The target is a metallo-endopeptidase of the ImmA/IrrE family from Rothia, possibly a single domain of the full protein. The site lies near the end of its sequence, where a helix bearing both charged and hydrophobic side chains runs into a short loop.

The target sequence is: MPYDPYEHADQLGLHVIEGNPGKGNRGLWAGNGIIIIRPGLTCIQFRCTLAHEIVHAEYDPPIIPRHLSPKAEAKADRIAAERLIDRKEFSRLAEMYFDNPTQLAFELGVTPKLLETYIKHHTP

The binder is an antibody Fv, and its starting sequence is: VH: QVQLQESGPGLVKPSETLSLTCTVSGFTHKYFGIHWVRQAPGKGLEWLGVIYFTGDTNYNTPFTSRLTISVDTSKNQFSLKLSSVTAADTAVYYCARARKGALEHWGQGTLVTVSS VL: EIVLTQSPDFQSVTPKEKVTITCRASQSVNNYLHWYQQKPDQSPKLLIKHISTLHSGIPSRFSGSGSGTDFTLTINSLEAEDAATYYCQQSNDYPLTFGQGTKLEIK

Predicted starting complex, target first:
Amino acid sequence: MPYDPYEHADQLGLHVIEGNPGKGNRGLWAGNGIIIIRPGLTCIQFRCTLAHEIVHAEYDPPIIPRHLSPKAEAKADRIAAERLIDRKEFSRLAEMYFDNPTQLAFELGVTPKLLETYIKHHTP
Amino acid sequence: QVQLQESGPGLVKPSETLSLTCTVSGFTHKYFGIHWVRQAPGKGLEWLGVIYFTGDTNYNTPFTSRLTISVDTSKNQFSLKLSSVTAADTAVYYCARARKGALEHWGQGTLVTVSS
Amino acid sequence: EIVLTQSPDFQSVTPKEKVTITCRASQSVNNYLHWYQQKPDQSPKLLIKHISTLHSGIPSRFSGSGSGTDFTLTINSLEAEDAATYYCQQSNDYPLTFGQGTKLEIK
């Protein structure tokens, strides 16, 4: 079954609301079961942001204001990318779109940032 | 300058395993798949399967139980094994490298005859 | 599985004439339709990729057109060396499939 971050948030008892996650952020793990996501994101951006914040809900304490280490952010991106990108589809689509990374990210249903993270950690 | 060359025994006995190697050189990028295609004498082209740079494979439905495609990256060699062969598997076997879905480079082909 | 049906199966043609070969897909293949030439005892050779893009080194007398499910390979001013079997192939869906082939002979 492909990973669905909405279903995953529900299974964990997390409440996803639209709001202000802070300057420069698309999302925030606010604690008390609450994930805040900035309004106006595309469907792909929302999906990727939710997957990233779920990782924080699983592994990191809430911090207000948020000061997570670069390592914690990198881990969240890595795990989110691993969940969102199917390896078999990546292999097929990479052959098709190797010279168009924007289109490759779109076909995989992820942001270019998460695709870049995936490539960094999952290609020999 | 991509070049592909198939090799293997030309004669295989029924019920045994057909084993072929494709040696590839001249890579220009790492995002590629090596496809296997066969052609029975006087017949058309039949796609067997593909292996990608990641090691992932996809096999044509009739062959999923008998076909194994693998890679030895240290030697730039791609292998095809087809088990439990019959006379129907007699064909010229090609390996080919795809780019954006088009099979741009083909090996010369190798004839495999299945006979007692 | 996407079935590709070529027409005609066989054609005997006079040199310097225009030849058309059609390929019909059982469902849309978008622009992932390619054409190959195969001469006797040789490997297939890519002629045209993605409907209409001429592959490197292929003479300009070859061209492709079409969309969705209906595609055409055209040879303008046929030459003797064009006697061969021609195949269409789709790469839109697994399994990759080929048409049954069209054999061209010179009168």

Binder residues are marked HC for the heavy chain or LC for the light chain, and unmarked residues belong to the target. Numbering is sequential along each chain and follows no antibody scheme. Every complex here is a computed model, so each outcome is a prediction rather than a measurement.

At the start, CDR-H2 lies along the helix from Arg87 to Glu95. CDR-H1 and CDR-H3 meet at Phe98 in the loop, and the LC reaches Arg92, Met96 and Tyr97. Each round alters the best design so far and is judged against it.

Problem: HC Phe32, in CDR-H1, only grazes Glu95. What happens when HC Phe32Asn replaces its ring with a small amide?

Solution: The substitution is expected to hurt and is set aside. The variant cannot be placed reliably on the target, so its contacts are unknown. The ring may support the shape of its own loop.

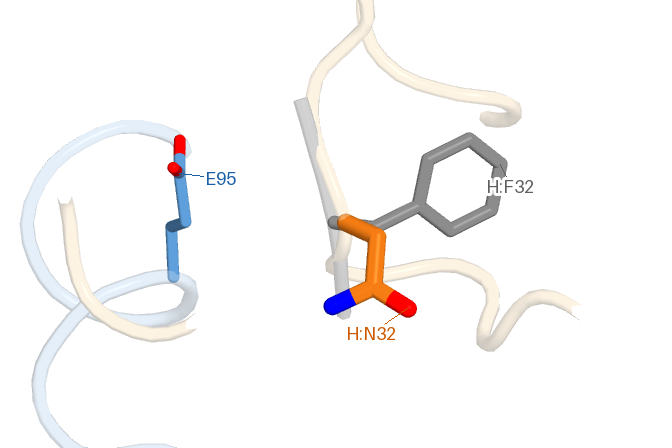
HC Phe32Asn is shown near Glu95, with the old side chain in gray, the new one in orange and the target in blue. Dashes in these pictures mark polar contacts in a single prediction; the discussion ignores those that don't recur across predictions.

Problem: Next door, HC Gly33 hydrogen-bonds to Glu95 through its backbone. What does adding a side chain, with HC Gly33Asn, do?

Solution: It is predicted to destabilize the complex severely, so glycine stays. No dependable binding geometry emerges. Perhaps there is no room for a side chain, or the loop needs backbone angles that glycine adopts most easily.

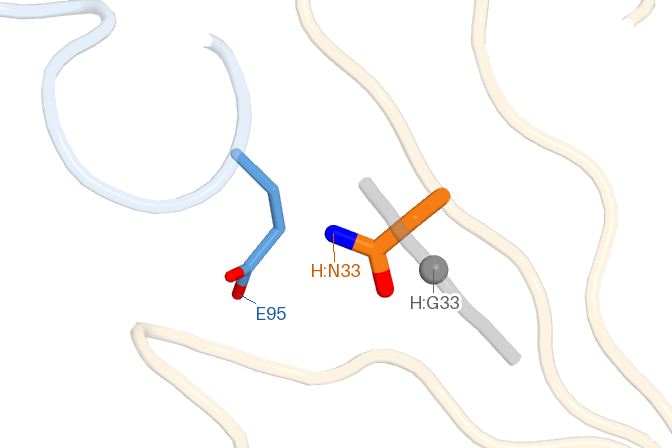
HC Gly33Asn is shown with Glu95.

Problem: HC Asp56, in CDR-H2, forms a salt bridge with Arg87 and a hydrogen bond with Ser91. How does HC Asp56Glu, one carbon longer, compare?

Solution: This variant is predicted to bind more tightly and becomes the best design so far. Glutamate gives up the Ser91 hydrogen bond, but keeps the salt bridge and lies against both Arg87 and Lys88. Its longer reach probably suits this basic pair.

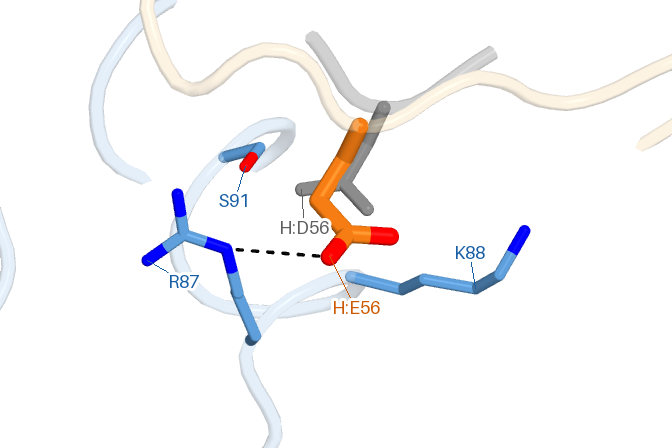
HC Asp56Glu is shown with Arg87, Lys88 and Ser91.

Problem: HC Tyr52, in CDR-H2, covers Ser91, Arg92 and Glu95, while HC Arg99, in CDR-H3, rests on Phe98. What follows from HC Tyr52Arg together with HC Arg99Ser?

Solution: The pair is predicted to be very damaging and is dropped. There is no trustworthy arrangement to inspect. Arginine may be repelled by Arg92, and serine may leave Phe98 uncovered, but their effects cannot be separated.

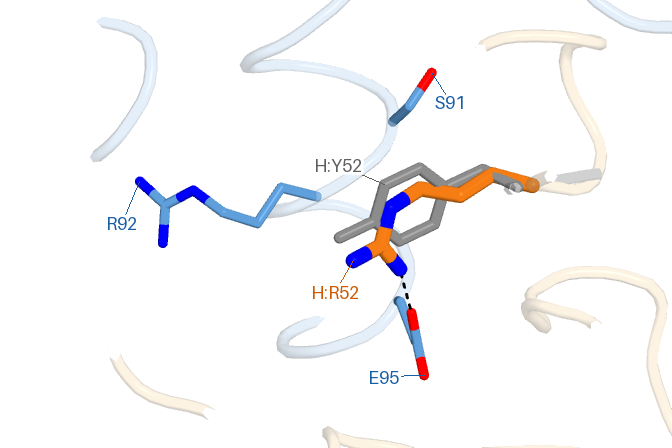
HC Tyr52Arg is shown with Ser91, Arg92 and Glu95.

Problem: HC Asn58, in CDR-H2, has no lasting contact with the target. What does a negative charge, from HC Asn58Asp, do here?

Solution: It is predicted to stabilize the complex and is carried forward. The aspartate meets Lys88 in a salt bridge, which probably outweighs a lost contact between HC Phe53 and Thr123. Since the size hardly changes, charge is the likely cause.

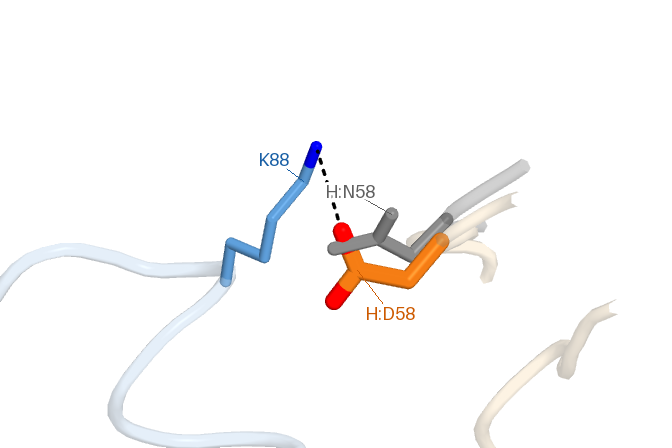
HC Asn58Asp is shown with Lys88.

Problem: HC Lys30, in CDR-H1, brushes Thr123 and Pro124 at the target's tail. How does HC Lys30Thr fare?

Solution: The variant is predicted to bind more weakly, and lysine stays. Threonine makes no persistent contact, although HC Phe53 regains Thr123. Such faint contacts do not readily explain the result.

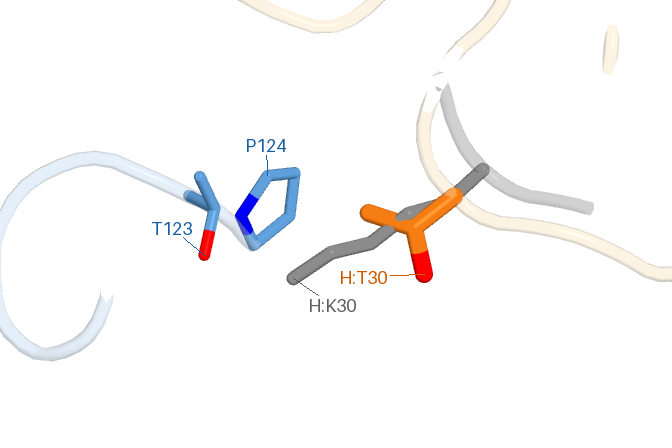
HC Lys30Thr is shown with Thr123 and Pro124.

Problem: HC Tyr31, in CDR-H1, sits against Ala94 and Phe98, and HC Tyr52 against Ser91, Arg92 and Glu95. What do HC Tyr31Arg and HC Tyr52Trp do together?

Solution: They are expected to hurt, and neither is kept. Tryptophan holds the same partners and adds a hydrogen bond to Glu95, and HC Phe53 reaches Thr123. Arginine, however, leaves Ala94 and Phe98 and only skims Ile119 and Thr123. Lost hydrophobic packing is a plausible cost, though neither substitution is tested alone.

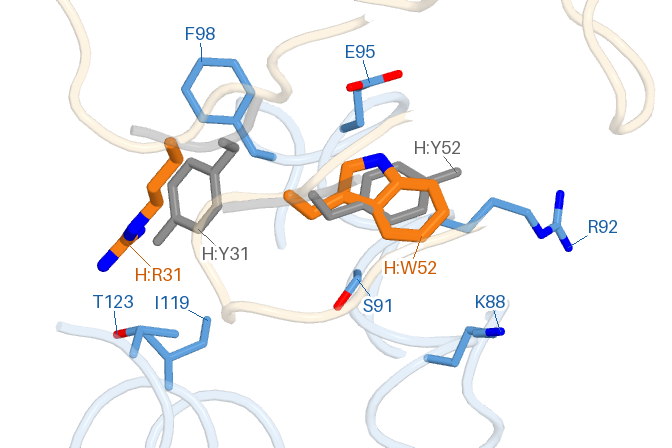
HC Tyr31Arg and HC Tyr52Trp are shown with target residues including Arg92, Glu95, Phe98 and Ile119.

Problem: In CDR-H3, HC Ala98 lightly touches Glu95, while HC Lys100 leans on Phe98 and forms a salt bridge with Asp99. What about HC Ala98Arg with HC Lys100Asn?

Solution: The combination is predicted to destabilize the complex and is discarded. Arginine forms a salt bridge with Glu95, and the asparagine residue hydrogen-bonds with Glu95, Phe98 and Asp99, largely through their backbones. Other contacts appear too, but CDR-H2 loses packing at Lys88, Ser91 and Ala94. The new polar bonds may not repay that loss and the missing Asp99 salt bridge.

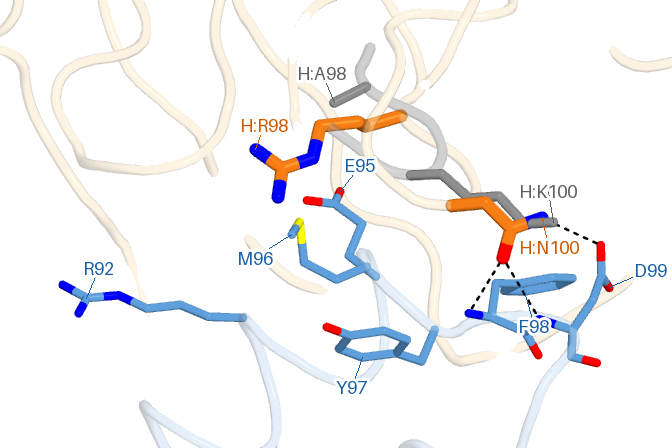
HC Ala98Arg and HC Lys100Asn are shown with Arg92 and the stretch from Glu95 to Asp99.

Problem: HC Glu56 now lies against Arg87, Lys88 and Ser91, with a salt bridge to Arg87. With HC Asp58 in place, what does the reversal HC Glu56Asp do?

Solution: Weaker binding is predicted, so glutamate remains. Aspartate keeps the salt bridge and recovers the Ser91 hydrogen bond, but no longer reaches Lys88, and HC Thr54 comes away from Phe90. Again, length appears to matter as well as charge.

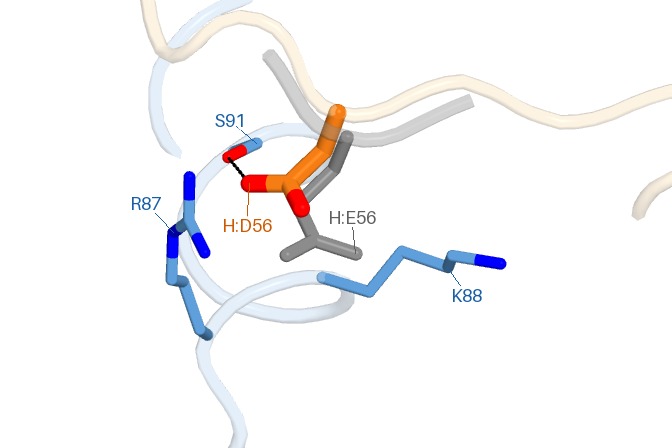
HC Glu56Asp is shown with Arg87, Lys88 and Ser91.

Problem: LC Tyr32, in CDR-L1, contacts Met96, and LC Tyr94, in CDR-L3, contacts Arg92. What comes of LC Tyr32Phe with LC Tyr94Asn?

Solution: The pair is predicted to be advantageous, and both join the best design so far. Phenylalanine nestles against Met96 and Tyr97, while asparagine still touches Arg92. Glu95 exchanges its hydrogen bond with HC Gly33 for bonds to the backbones of HC Arg99, HC Lys100 and HC Gly101, and HC Asp58 loses Lys88. A less polar ring may suit Met96, and the CDR-H3 backbone may cradle the Glu95 carboxylate well, but neither substitution can be credited alone.

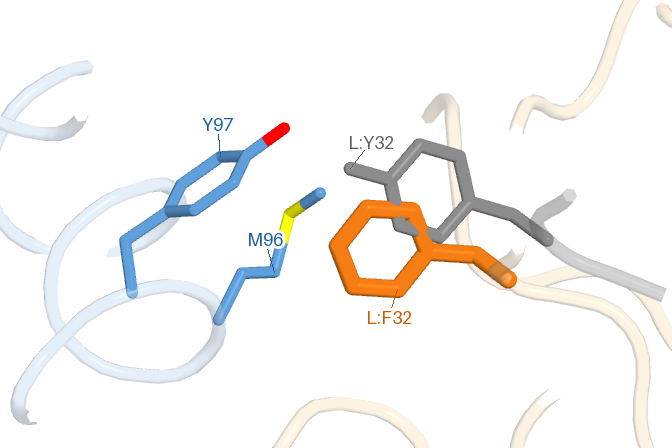
LC Tyr32Phe is shown with Met96 and Tyr97.

Problem: HC Glu56 still pairs with Arg87 and touches Lys88 and Ser91. What if HC Glu56Trp puts a large aromatic ring there?

Solution: This is predicted to be damaging and is not adopted. Tryptophan contacts only Lys88, and the backbone of HC Thr57 loses its hydrogen bond to that residue. Neutral bulk seems a poor replacement for an acid facing two basic side chains.

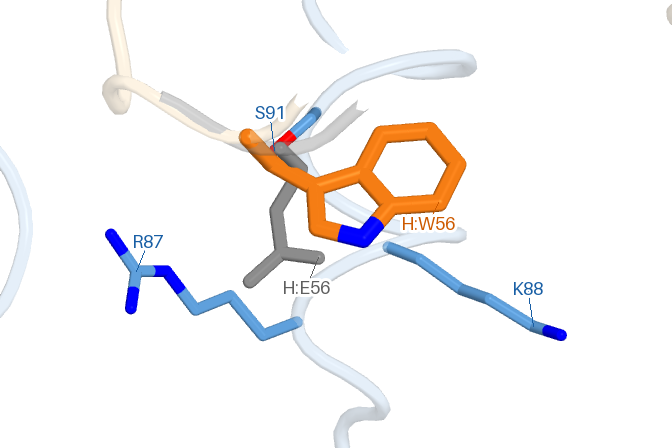
HC Glu56Trp is shown with Arg87, Lys88 and Ser91.

Problem: HC Gly101, in CDR-H3, offers a backbone hydrogen bond to Glu95. What is the effect of HC Gly101Tyr?

Solution: It is predicted to be tolerated, with no clear gain, so glycine is retained. Tyrosine hydrogen-bonds to Arg92 and spreads over Arg92, Glu95 and Met96. Glu95 gains HC His35 and HC Ala98 as partners, but loses CDR-H3 backbone bonds and its contact with HC Tyr52. The gains and losses probably cancel.

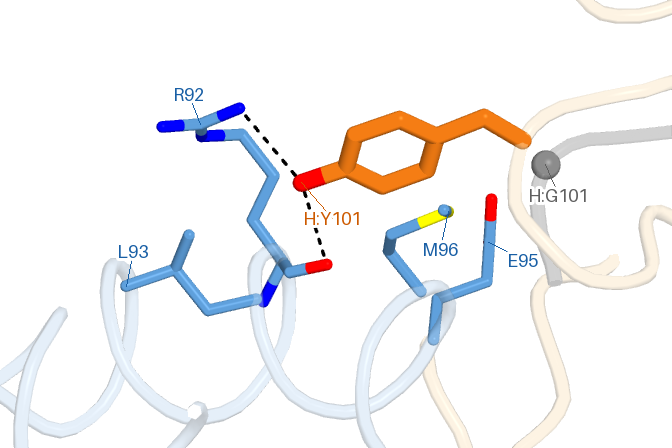
HC Gly101Tyr is shown with Arg92, Leu93, Glu95 and Met96.

Problem: HC Gly33 now only grazes Glu95, while HC Glu56 engages Arg87, Lys88 and Ser91. How does the design respond to HC Gly33Arg plus HC Glu56Tyr?

Solution: It is predicted to bind far more weakly, and both substitutions are dropped. The modelled placement is too uncertain to give contacts. Crowding at HC position 33 and removal of the acid would each fit earlier rounds, but their shares are unknown.

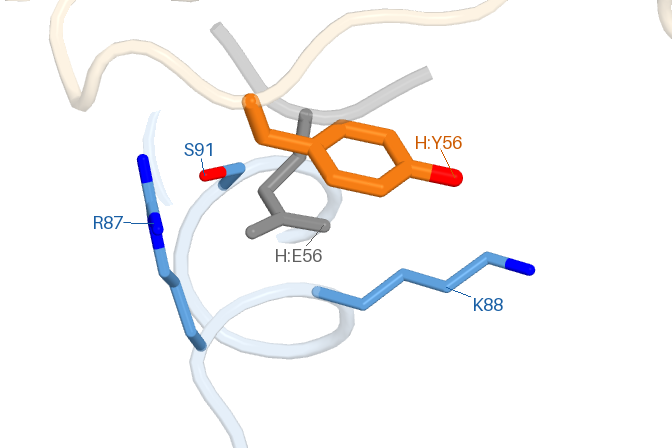
HC Glu56Tyr is shown with Arg87, Lys88 and Ser91.

Problem: HC Lys100 bonds to Glu95 through its backbone, lies along Phe98 and Asp99, and pairs its charge with Asp99. What does HC Lys100Tyr change?

Solution: It is expected to hurt, so lysine stays. Tyrosine preserves the packing, but offers Asp99 a hydrogen bond in place of the salt bridge. Glu95 also trades several CDR-H3 backbone bonds for bonds to HC Gly33 and HC His35. As with the earlier asparagine, the positive charge is probably missed.

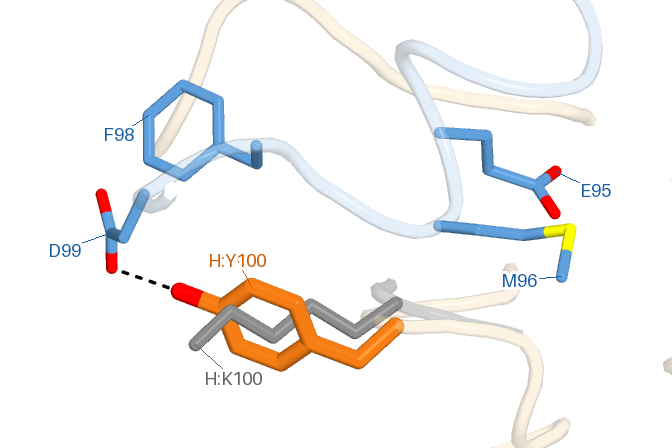
HC Lys100Tyr is shown with Glu95, Met96, Phe98 and Asp99.

Problem: HC His29, in CDR-H1, rests against Phe98. What should we expect from HC His29Asp?

Solution: Predicted binding is about the same, and histidine is kept. Aspartate makes no lasting contact, while HC Phe53 gains Ser91 and HC Tyr52 loses Glu95. The histidine may be dispensable because other binder residues still cover Phe98.

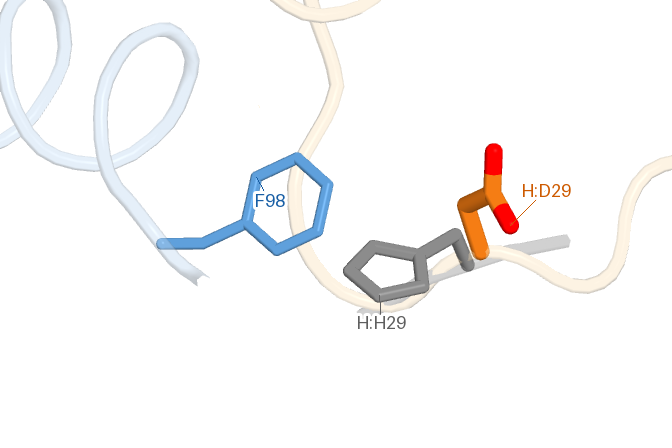
HC His29Asp is shown with Phe98.

Problem: HC Lys30 now hydrogen-bonds to Thr123. How does HC Lys30Thr fare with the LC substitutions present?

Solution: This time it is predicted to be tolerated, without benefit, and the best design so far stands. Threonine loses touch with the target, and HC Phe53 picks up Ser91. The contacts do not explain the difference from the earlier round, so any preference for lysine is uncertain.

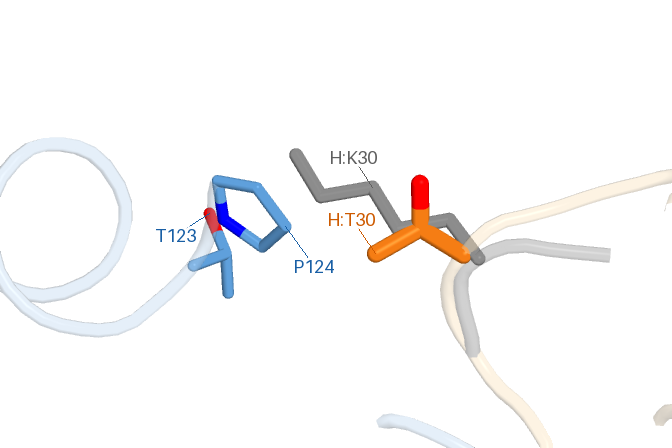
HC Lys30Thr is shown beside Thr123 and Pro124.

The best design overall carries HC Asp56Glu, HC Asn58Asp, LC Tyr32Phe and LC Tyr94Asn. It is predicted to bind far more tightly than the start, with moderate confidence in the modelled interface.

Its sequence is: VH: QVQLQESGPGLVKPSETLSLTCTVSGFTHKYFGIHWVRQAPGKGLEWLGVIYFTGETDYNTPFTSRLTISVDTSKNQFSLKLSSVTAADTAVYYCARARKGALEHWGQGTLVTVSS VL: EIVLTQSPDFQSVTPKEKVTITCRASQSVNNFLHWYQQKPDQSPKLLIKHISTLHSGIPSRFSGSGSGTDFTLTINSLEAEDAATYYCQQSNDNPLTFGQGTKLEIK

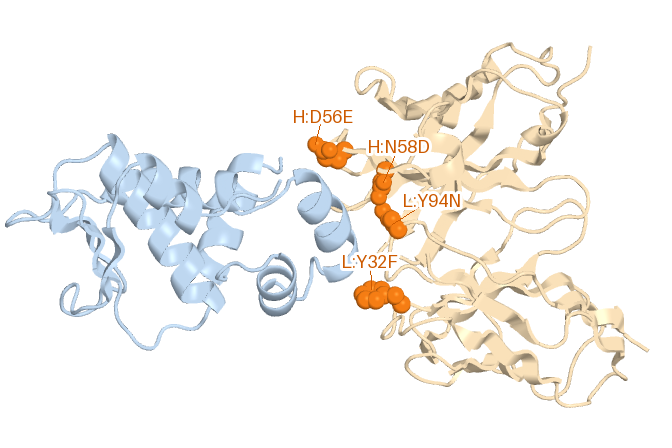
The whole final complex is shown with the target in pale blue, the binder in pale orange and the side chains that differ from the start as orange spheres.

What, then, does this target want? The predictions favor complementary charges at both ends of the site: glutamate at HC position 56 for Arg87 and Lys88, and lysine at HC position 100 for Asp99. Aspartate at HC position 58 is also expected to help, although its salt bridge is absent from the final model.

Between those ends, the favored design lays rings on the target, with HC Tyr31 on Ala94 and Phe98 and HC Tyr52 along the helix. LC Phe32 covers Met96 and Tyr97, accompanied by LC Asn94 at Arg92. All four positions are tested only in paired substitutions. Glu95 is held by the backbone of CDR-H3.

The predictions argue against shortening HC Glu56 or making it aromatic, removing the charge of HC Lys100, replacing HC Phe32 with a small polar residue, and especially enlarging HC Gly33. They also suggest that extra contacts around Glu95 bring no benefit when they displace those already there.